The binder covers a helix of the target, an extended loop rich in proline and acidic residues, and the start of the following helix. The target is phage tail assembly chaperone G from Weissella ceti, possibly one domain of it, and the binder is an antibody Fv.

Target sequence: MLEIKIRNLETGKDELVTKDFISLREVIKWLEYEEKLASIFAQQAEWELYVKRANDGDNMDDVPVPEVPDIPSSTEIFKERLRMIADLFNDKRVTVDALLEGANAMDKIIPYVQTYVMDQYSKNDKREVPGKD

Starting design: VH: DVQLQESGPSLVKPSQTLSLTCSVTGDLISLVMNSWIRKFPGNRLEYMGYVLSSGVTHYNPSLKSRISITRDTSKNQYYLDLNSVTTEDTATYYCANNNLKYWGQGTLVTVSA VL: DIVLTQSPATLSVTPGNSVSLSCRASQSISTNLHWYQQKSHESPRLLIKAASKLESGIPSRFSGSGSGTDFTLSINSVETEDFGMYFCQQSNKAPFTFGGGTKLEIK

Computed backbone of the complex, before any changes:
Amino acid sequence: MLEIKIRNLETGKDELVTKDFISLREVIKWLEYEEKLASIFAQQAEWELYVKRANDGDNMDDVPVPEVPDIPSSTEIFKERLRMIADLFNDKRVTVDALLEGANAMDKIIPYVQTYVMDQYSKNDKREVPGKD
Amino acid sequence: DVQLQESGPSLVKPSQTLSLTCSVTGDLISLVMNSWIRKFPGNRLEYMGYVLSSGVTHYNPSLKSRISITRDTSKNQYYLDLNSVTTEDTATYYCANNNLKYWGQGTLVTVSA
Amino acid sequence: DIVLTQSPATLSVTPGNSVSLSCRASQSISTNLHWYQQKSHESPRLLIKAASKLESGIPSRFSGSGSGTDFTLSINSVETEDFGMYFCQQSNKAPFTFGGGTKLEIK
């Protein structure tokens, strides 16, 4: 059971919101976003390597120029992960704003939810367990 | 919510070192390229140099070792030092990051005796 | 250094008309050309990256094209908020360089 604690700022009291079912469609949405991020940062690394080789005096005439990456800010990434959490709970008490104002930063809800979602995916990938087939 | 803010002196005497700080909020400077650009009177822009996410720096040869760009990732700040300034270094100085996606408001630095 | 030549230096236009701004590179820069707008007393604003990719939040009346040495920024149906300076910038080879700018002004 997935659980998050959100302080209701009107009452000053903590509310516990639970989720007992996570569909594979929701797992895929999370995975697709994380793969998109990994691709974007791989593009940045490729761009920086290209720039370094040019600065080192390598002959770049035959080297394709990498695509210039469109890197989201750390706050954009943070907010998008909160939006995915809100969508996952599908509960009017769990909105991006409610999480921003009422979720305790020390509870580390993003890595908590991410781990919970990925655990369900790991259980469904039998190709990763040699000798069981 | 990315914001960059330049800070430092607005008036510097010839032969001194110009030192500026770029304070960044809403993004981590360790993940992106961070740059300094200046705009001279007459609308001419000069790319002064940058520090890559890896920490590797590059400086415009026109500045000939007068320039140093450094950073403190724990403070999320990066810095410009320009040595031995002359009146020709009078310009508006901008910090910019993420391949020039985000810019500071700019700070006018006048070099005058 | 790679020189970027922008033309015209000044472009006068009546709002509602369309315009094209030119940037020509002294050698091939592939698609590593970016376009910025700078209004009076403001910081530069990224409009177009990689010659043709519209930056998020930029109105669709802006578009970019070109590769190699010849690049164009197009503004379809100019609006009053579009007046100001436009700069191209290359990131193909260090030192990165800017064009001299085109001033877009009301006629």
């Amino acid at each position: 059971m997935l659980e998050i604690k959100i302080r209701n700022l009107e009452t000053g009291k903590d509310e516990l919101v639970t989720k007992d079912f996570i569909s594979l469609r929701e797992v895929i949405k999370w995975l697709e976003y994380e793969e998109k991020l990994a691709s974007i940062f791989a593009q940045q690394a490729e761009w920086e390597l290209y720039v370094k080789r040019a600065n080192d005096g390598d002959n770049m005439d035959d080297v394709p120029v990498p695509e210039v990456p469109d890197i989201p800010s750390s706050t954009e990434i943070f907010k998008e992960r909160l939006r995915m959490i809100a969508d996952l709970f599908n509960d009017k008490r769990v909105t991006v704003d409610a999480l921003l104002e009422g979720a305790n930063a020390m509870d580390k809800i993003i890595p908590y939810v991410q781990t919970y979602v990925m655990d369900q995916y790991s259980k469904n990938d039998k190709r990763e367990v040699p000798g069981k087939d | 919510d990315v914001q960059l803010q330049e800070s430092g002196p607005s008036l510097v005497k010839p032969s001194q070192t110009l030192s500026l700080t770029c304070s960044v909020t809403g993004d981590l400077i360790s993940l992106v390229m961070n740059s300094w650009i200046r705009k001279f009177p007459g609308n001419r822009l000069e790319y002064m140099g940058y520090v890559l996410s890896s920490g590797v720096t590059h400086y415009n040869p026109s500045l000939k070792s007068r320039i140093s760009i450094t950073r403190d990732t724990s403070k999320n700040q990066y810095y410009l030092d320009l040595n031995s300034v002359t009146t020709e270094d009078t310009a508006t100085y901008y910090c910019a990051n993420n391949n020039l996606k985000y810019w500071g408001q700019g700070t006018l630095v006048t070099v005058s005796a | 250094d790679i020189v970027l030549t922008q033309s015209p230096a000044t472009l006068s236009v009546t709002p509602g008309n369309s315009v094209s701004l030119s940037c020509r590179a002294s050698q091939s820069i592939s698609t590593n050309l970016h376009w910025y707008q700078q209004k009076s007393h403001e910081s530069p604003r990224l409009l177009i990256k990689a010659a043709s990719k519209l930056e998020s939040g930029i109105p669709s009346r802006f578009s970019g094209s070109g590769s190699g040495t010849d690049f164009t920024l197009s503004i379809n149906s100019v609006e009053t908020e579009d007046f100001g300076m436009y700069f191209c910038q290359q990131s193909n080879k260090a030192p990165f360089t800017f064009g001299g700018g085109t001033k877009l002004e009301i006629k």

Numbering runs sequentially along each chain and follows no antibody scheme. All structures and binding outcomes here come from a prediction model, not from experiment.

At the start, heavy CDR-H2 and light CDR-L3 meet the target helix around W47, E48 and V51. The light chain and heavy CDR-H3 follow the target loop from V65 to I71, while heavy CDR-H1 reaches target S74 and T75.

## Mutant 1: heavy L31V

Heavy L31V ranks about level with the starting design and is not kept. Leucine and valine at this CDR-H1 position both rest against target F41, so the extra carbon seems to matter little.

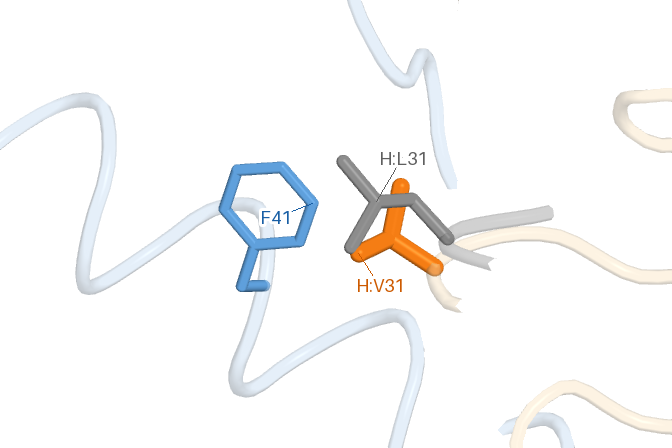
Heavy L31V beside target F41, with the old side chain gray, the new one orange and target residues blue. Dashes in these pictures mark polar contacts in a single prediction; some don't hold up in repeat predictions, and the text doesn't count them.

## Mutant 2: heavy L52K

Heavy L52K ranks better and is carried forward. This CDR-H2 residue lies against target E48 before and after. Lysine plausibly suits an acidic neighbor, although no salt bridge appears.

The surrounding contacts also shift. Heavy M33 meets target E48, and the backbones of heavy L28 and light S91 gain hydrogen bonds to target S74 and W47, respectively. Heavy L31 leaves target F41, while heavy Y50 and S53 each lose a hydrogen bond.

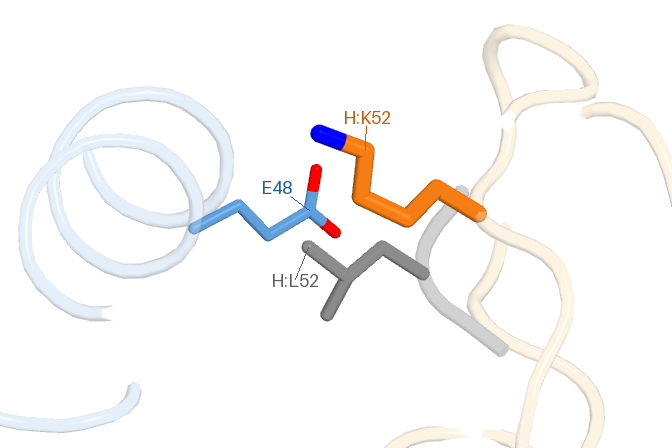
Heavy L52K beside target E48.

## Mutant 3: light N32Y

Light N32Y is far inferior by the score. The CDR-L1 asparagine only grazes target V65 through V68. Tyrosine may be too bulky beside this loop, but the mutant cannot be placed reliably enough to tell.

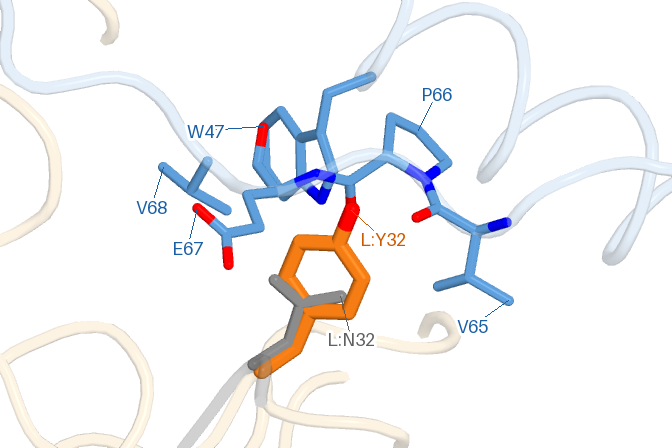
Light N32Y overlaid on the earlier pose, with target W47 and V65 through V68.

## Mutant 4: heavy N98F

Heavy N98F is computed to be strongly unfavorable. The CDR-H3 asparagine hydrogen-bonds to the backbone of target I71, which a phenyl ring cannot do. Losing that bond is a possible cause, though the model settles on no convincing complex.

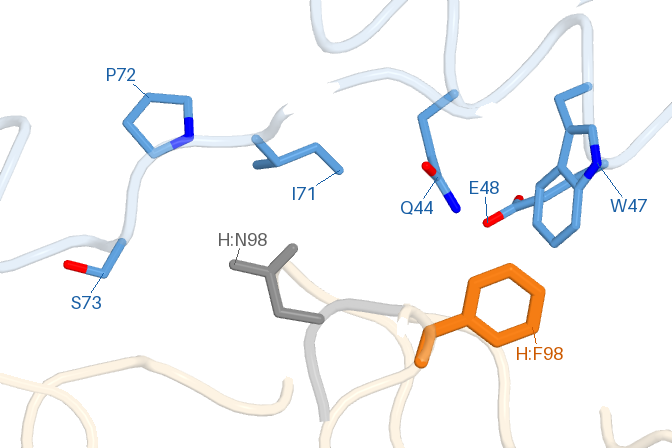
Heavy N98F overlaid on the earlier pose, near target Q44, W47, E48 and I71.

## Mutant 5: light K49R

Light K49R is superior by the score and becomes the best design so far. The framework lysine forms a salt bridge with target D70. Arginine instead lies along target P69 and D70 and hydrogen-bonds to the V68 backbone, so its broad guanidinium group probably suits the exposed main chain. Light H34 also gains contact with target V68, and heavy K101 bonds to the target I71 backbone.

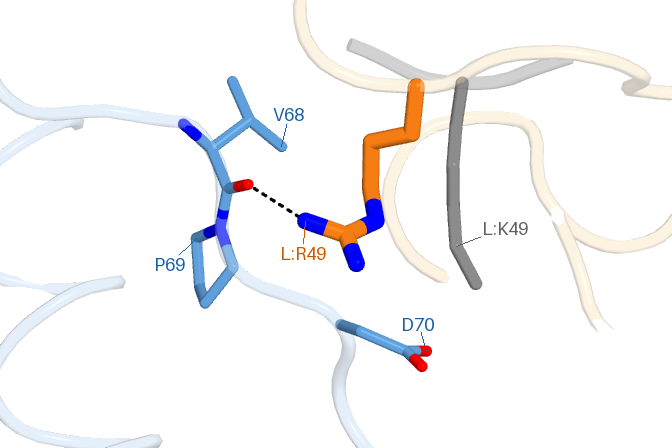
Light K49R with target V68, P69 and D70.

## Mutant 6: heavy N98F

With light R49 in place, heavy N98F ranks far worse. It again removes the amide that holds the target I71 backbone, and no dependable pose emerges.

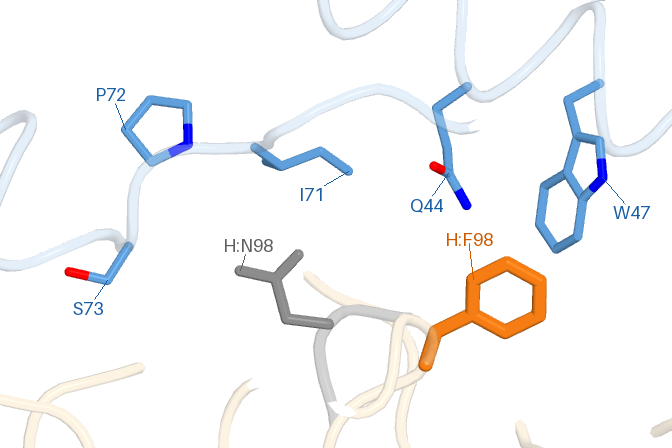
Heavy N98F superimposed on the earlier pose, with target Q44, W47 and I71 through S73.

## Mutant 7: light E55Q + light S91A

Light E55Q + light S91A is computed to be favorable, and both mutations stay. In CDR-L2, glutamate puts a negative charge near target D70, whereas neutral glutamine merely brushes it. In CDR-L3, alanine preserves serine's packing and backbone hydrogen bond with target W47, so neither needs the hydroxyl. Relief of charge repulsion is a reasonable explanation, but neither mutation is tested alone.

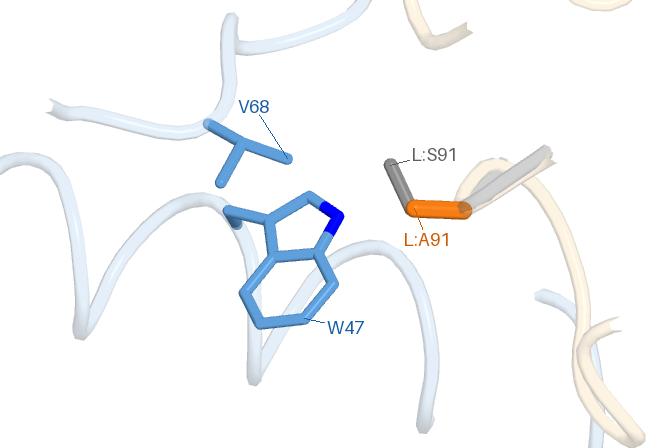
Light S91A with target W47 and V68.

## Mutant 8: heavy K52M + heavy N98F

Together, heavy K52M + heavy N98F rank far worse than the best design so far. Methionine touches target V51 in place of E48, and phenylalanine trades the target I71 backbone bond for packing against W47 and V68. Neighboring heavy N99 loses its hold on target Q44 and V68, although heavy L31, Y50 and S53 gain contacts. Given its showing alone, heavy N98F is the likelier culprit.

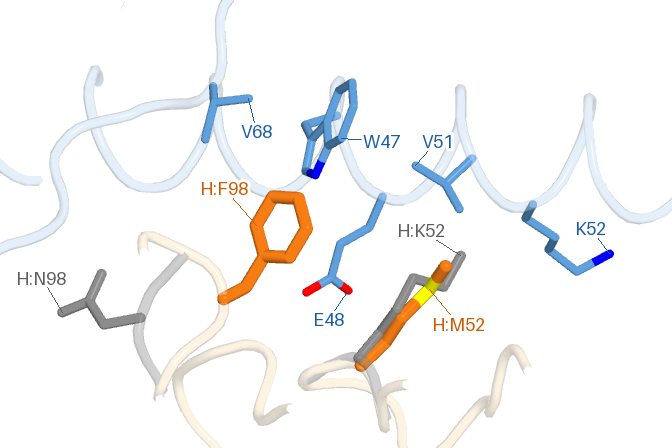
Heavy K52M + heavy N98F, with the old binder overlaid on the new pose, near target W47, E48, V51 and V68.

## Mutant 9: light N32Y

On the current background, light N32Y is computed to be highly unfavorable. The asparagine by now hydrogen-bonds to the target P66 backbone. Tyrosine keeps that bond and adds packing against target W47, V65, P66 and V68.

However, light H34 loses target V68, heavy K101 loses its bond to target I71, and light R49 loses a salt bridge it now makes with target E67. The ring appears to win its contacts at the expense of others along the loop.

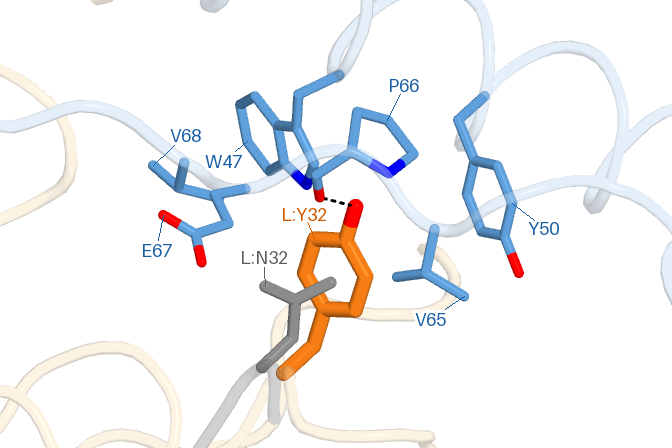
Light N32Y among target W47, Y50 and V65 through V68.

## Mutant 10: heavy N98F

Heavy N98F, made alone on the best design so far, is greatly inferior by the score. Its pose is uncertain, but the result again suggests that a small polar partner for the target I71 backbone matters.

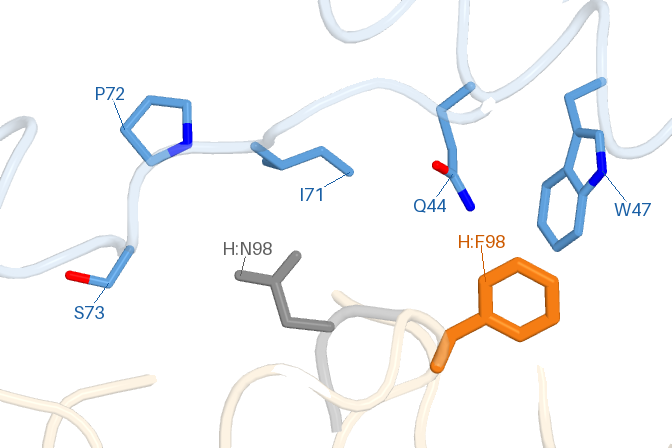
Heavy N98F placed on the earlier pose, beside target Q44, W47 and I71 through S73.

## Mutant 11: heavy K52M + light N32Y

The pair heavy K52M + light N32Y ranks worse. Methionine keeps lysine's contact with target E48 and adds V51, while tyrosine retains the target P66 bond and spreads over W47 and the loop. Despite some gains elsewhere, heavy M33 loses target E48, heavy N99 loses target V68, and heavy K101 loses its bond to target I71. The penalty is milder than for light N32Y alone, so methionine may partly compensate here.

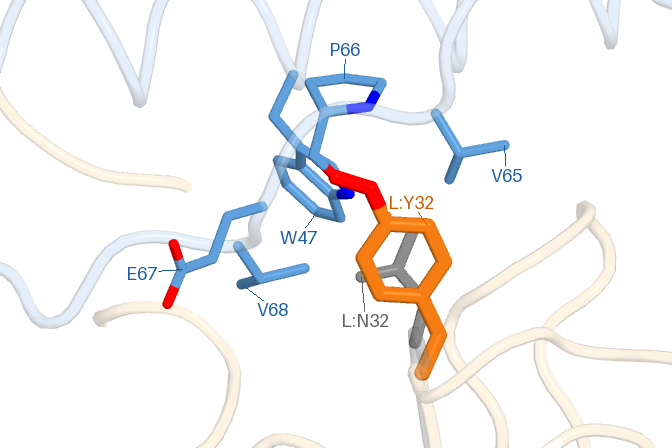
Light N32Y against target W47 and V65 through V68.

## Mutant 12: light R49K + light A91S

Light R49K + light A91S, which restores two starting residues, is computed to be very unfavorable. Serine contacts target W47 just as alanine does. Lysine pairs with target D70 and bonds to the P69 backbone, giving up arginine's links to E67 and V68. Heavy K101 also loses its bond to target I71. These changes and mutant 5 point toward the loss of arginine, though serine may contribute.

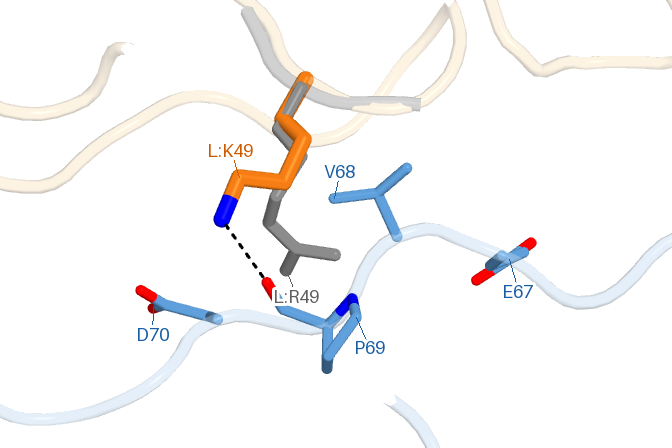
Light R49K with target E67 through D70.

## Mutant 13: heavy M33W

By the score, heavy M33W is inferior. Both side chains at this CDR-H1 position sit against target W47 and E48, and tryptophan adds a hydrogen bond to E48. The contacts do not explain the decline.

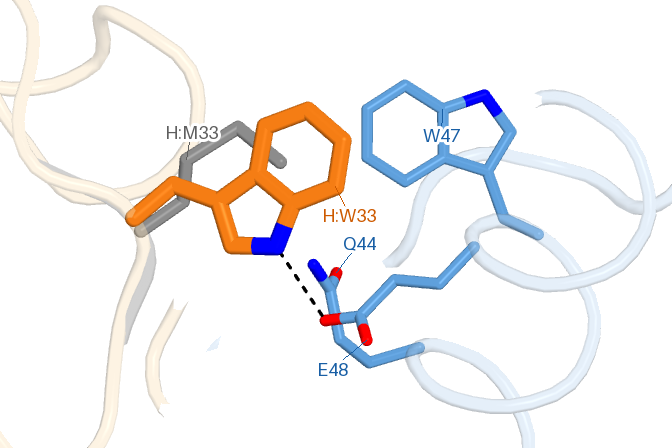
Heavy M33W with target Q44, W47 and E48.

## Mutant 14: light F96L

Light F96L ranks worse. The CDR-L3 phenylalanine covers target W47 and V51, whereas leucine makes no lasting contact with the target. The smaller side chain probably falls short of this hydrophobic patch.

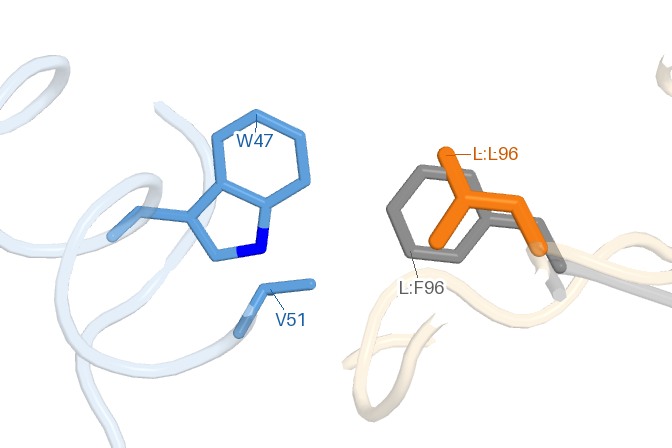
Light F96L facing target W47 and V51.

## Mutant 15: light A94L

Light A94L is computed to be unfavorable. With alanine, the CDR-L3 backbone hydrogen-bonds to target N55. Leucine replaces that bond with packing against target V51 and N55, perhaps because its bulk displaces the backbone. A new salt bridge between heavy K52 and target E48 does not rescue the mutant.

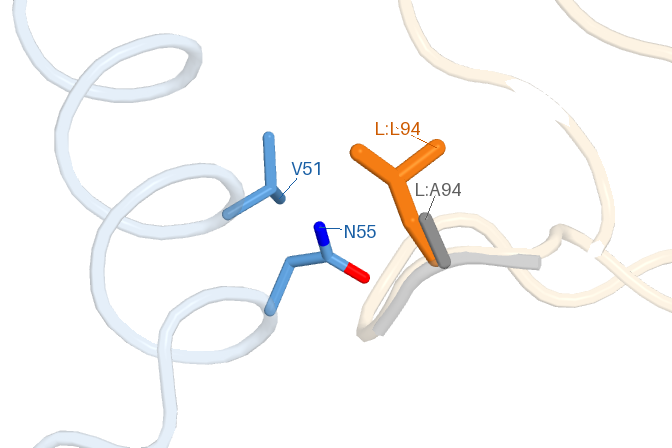
Light A94L with target V51 and N55.

## The resulting design

The best design overall is mutant 7, carrying heavy L52K + light K49R + light E55Q + light S91A. It ranks far better than the start, and its interface is predicted with moderate confidence.

Final design: VH: DVQLQESGPSLVKPSQTLSLTCSVTGDLISLVMNSWIRKFPGNRLEYMGYVKSSGVTHYNPSLKSRISITRDTSKNQYYLDLNSVTTEDTATYYCANNNLKYWGQGTLVTVSA VL: DIVLTQSPATLSVTPGNSVSLSCRASQSISTNLHWYQQKSHESPRLLIRAASKLQSGIPSRFSGSGSGTDFTLSINSVETEDFGMYFCQQANKAPFTFGGGTKLEIK

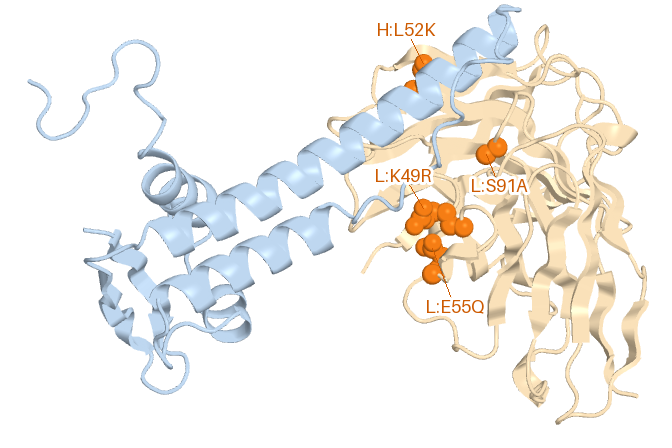
The final complex, with the target pale blue, the binder pale orange and side chains that differ from the start as orange spheres.

## What this target wants

Along the target loop, the predictions favor polar side chains that bond to the backbone: asparagine at heavy 98 for target I71, asparagine at light 32 for target P66, and arginine at light 49 for target V68. Target E67 and D70 are met by positive charges from light R49, light K53 and heavy K101. Neutral glutamine at light 55 is favored, at least together with alanine at light 91.

On the target helix, the predictions favor phenylalanine at light 96 over target W47 and V51, methionine at heavy 33, lysine at heavy 52 near target E48, and a small alanine at light 94 beside target N55. Heavy G26 through L28 hold target S73 through T75 in the model, but are never varied.

The changes to avoid are aromatic rings in place of the two asparagines, added bulk at heavy 33 or light 94, and leucine at light 96. Extra packing is repeatedly predicted to be a poor trade when it costs an existing hydrogen bond to a backbone.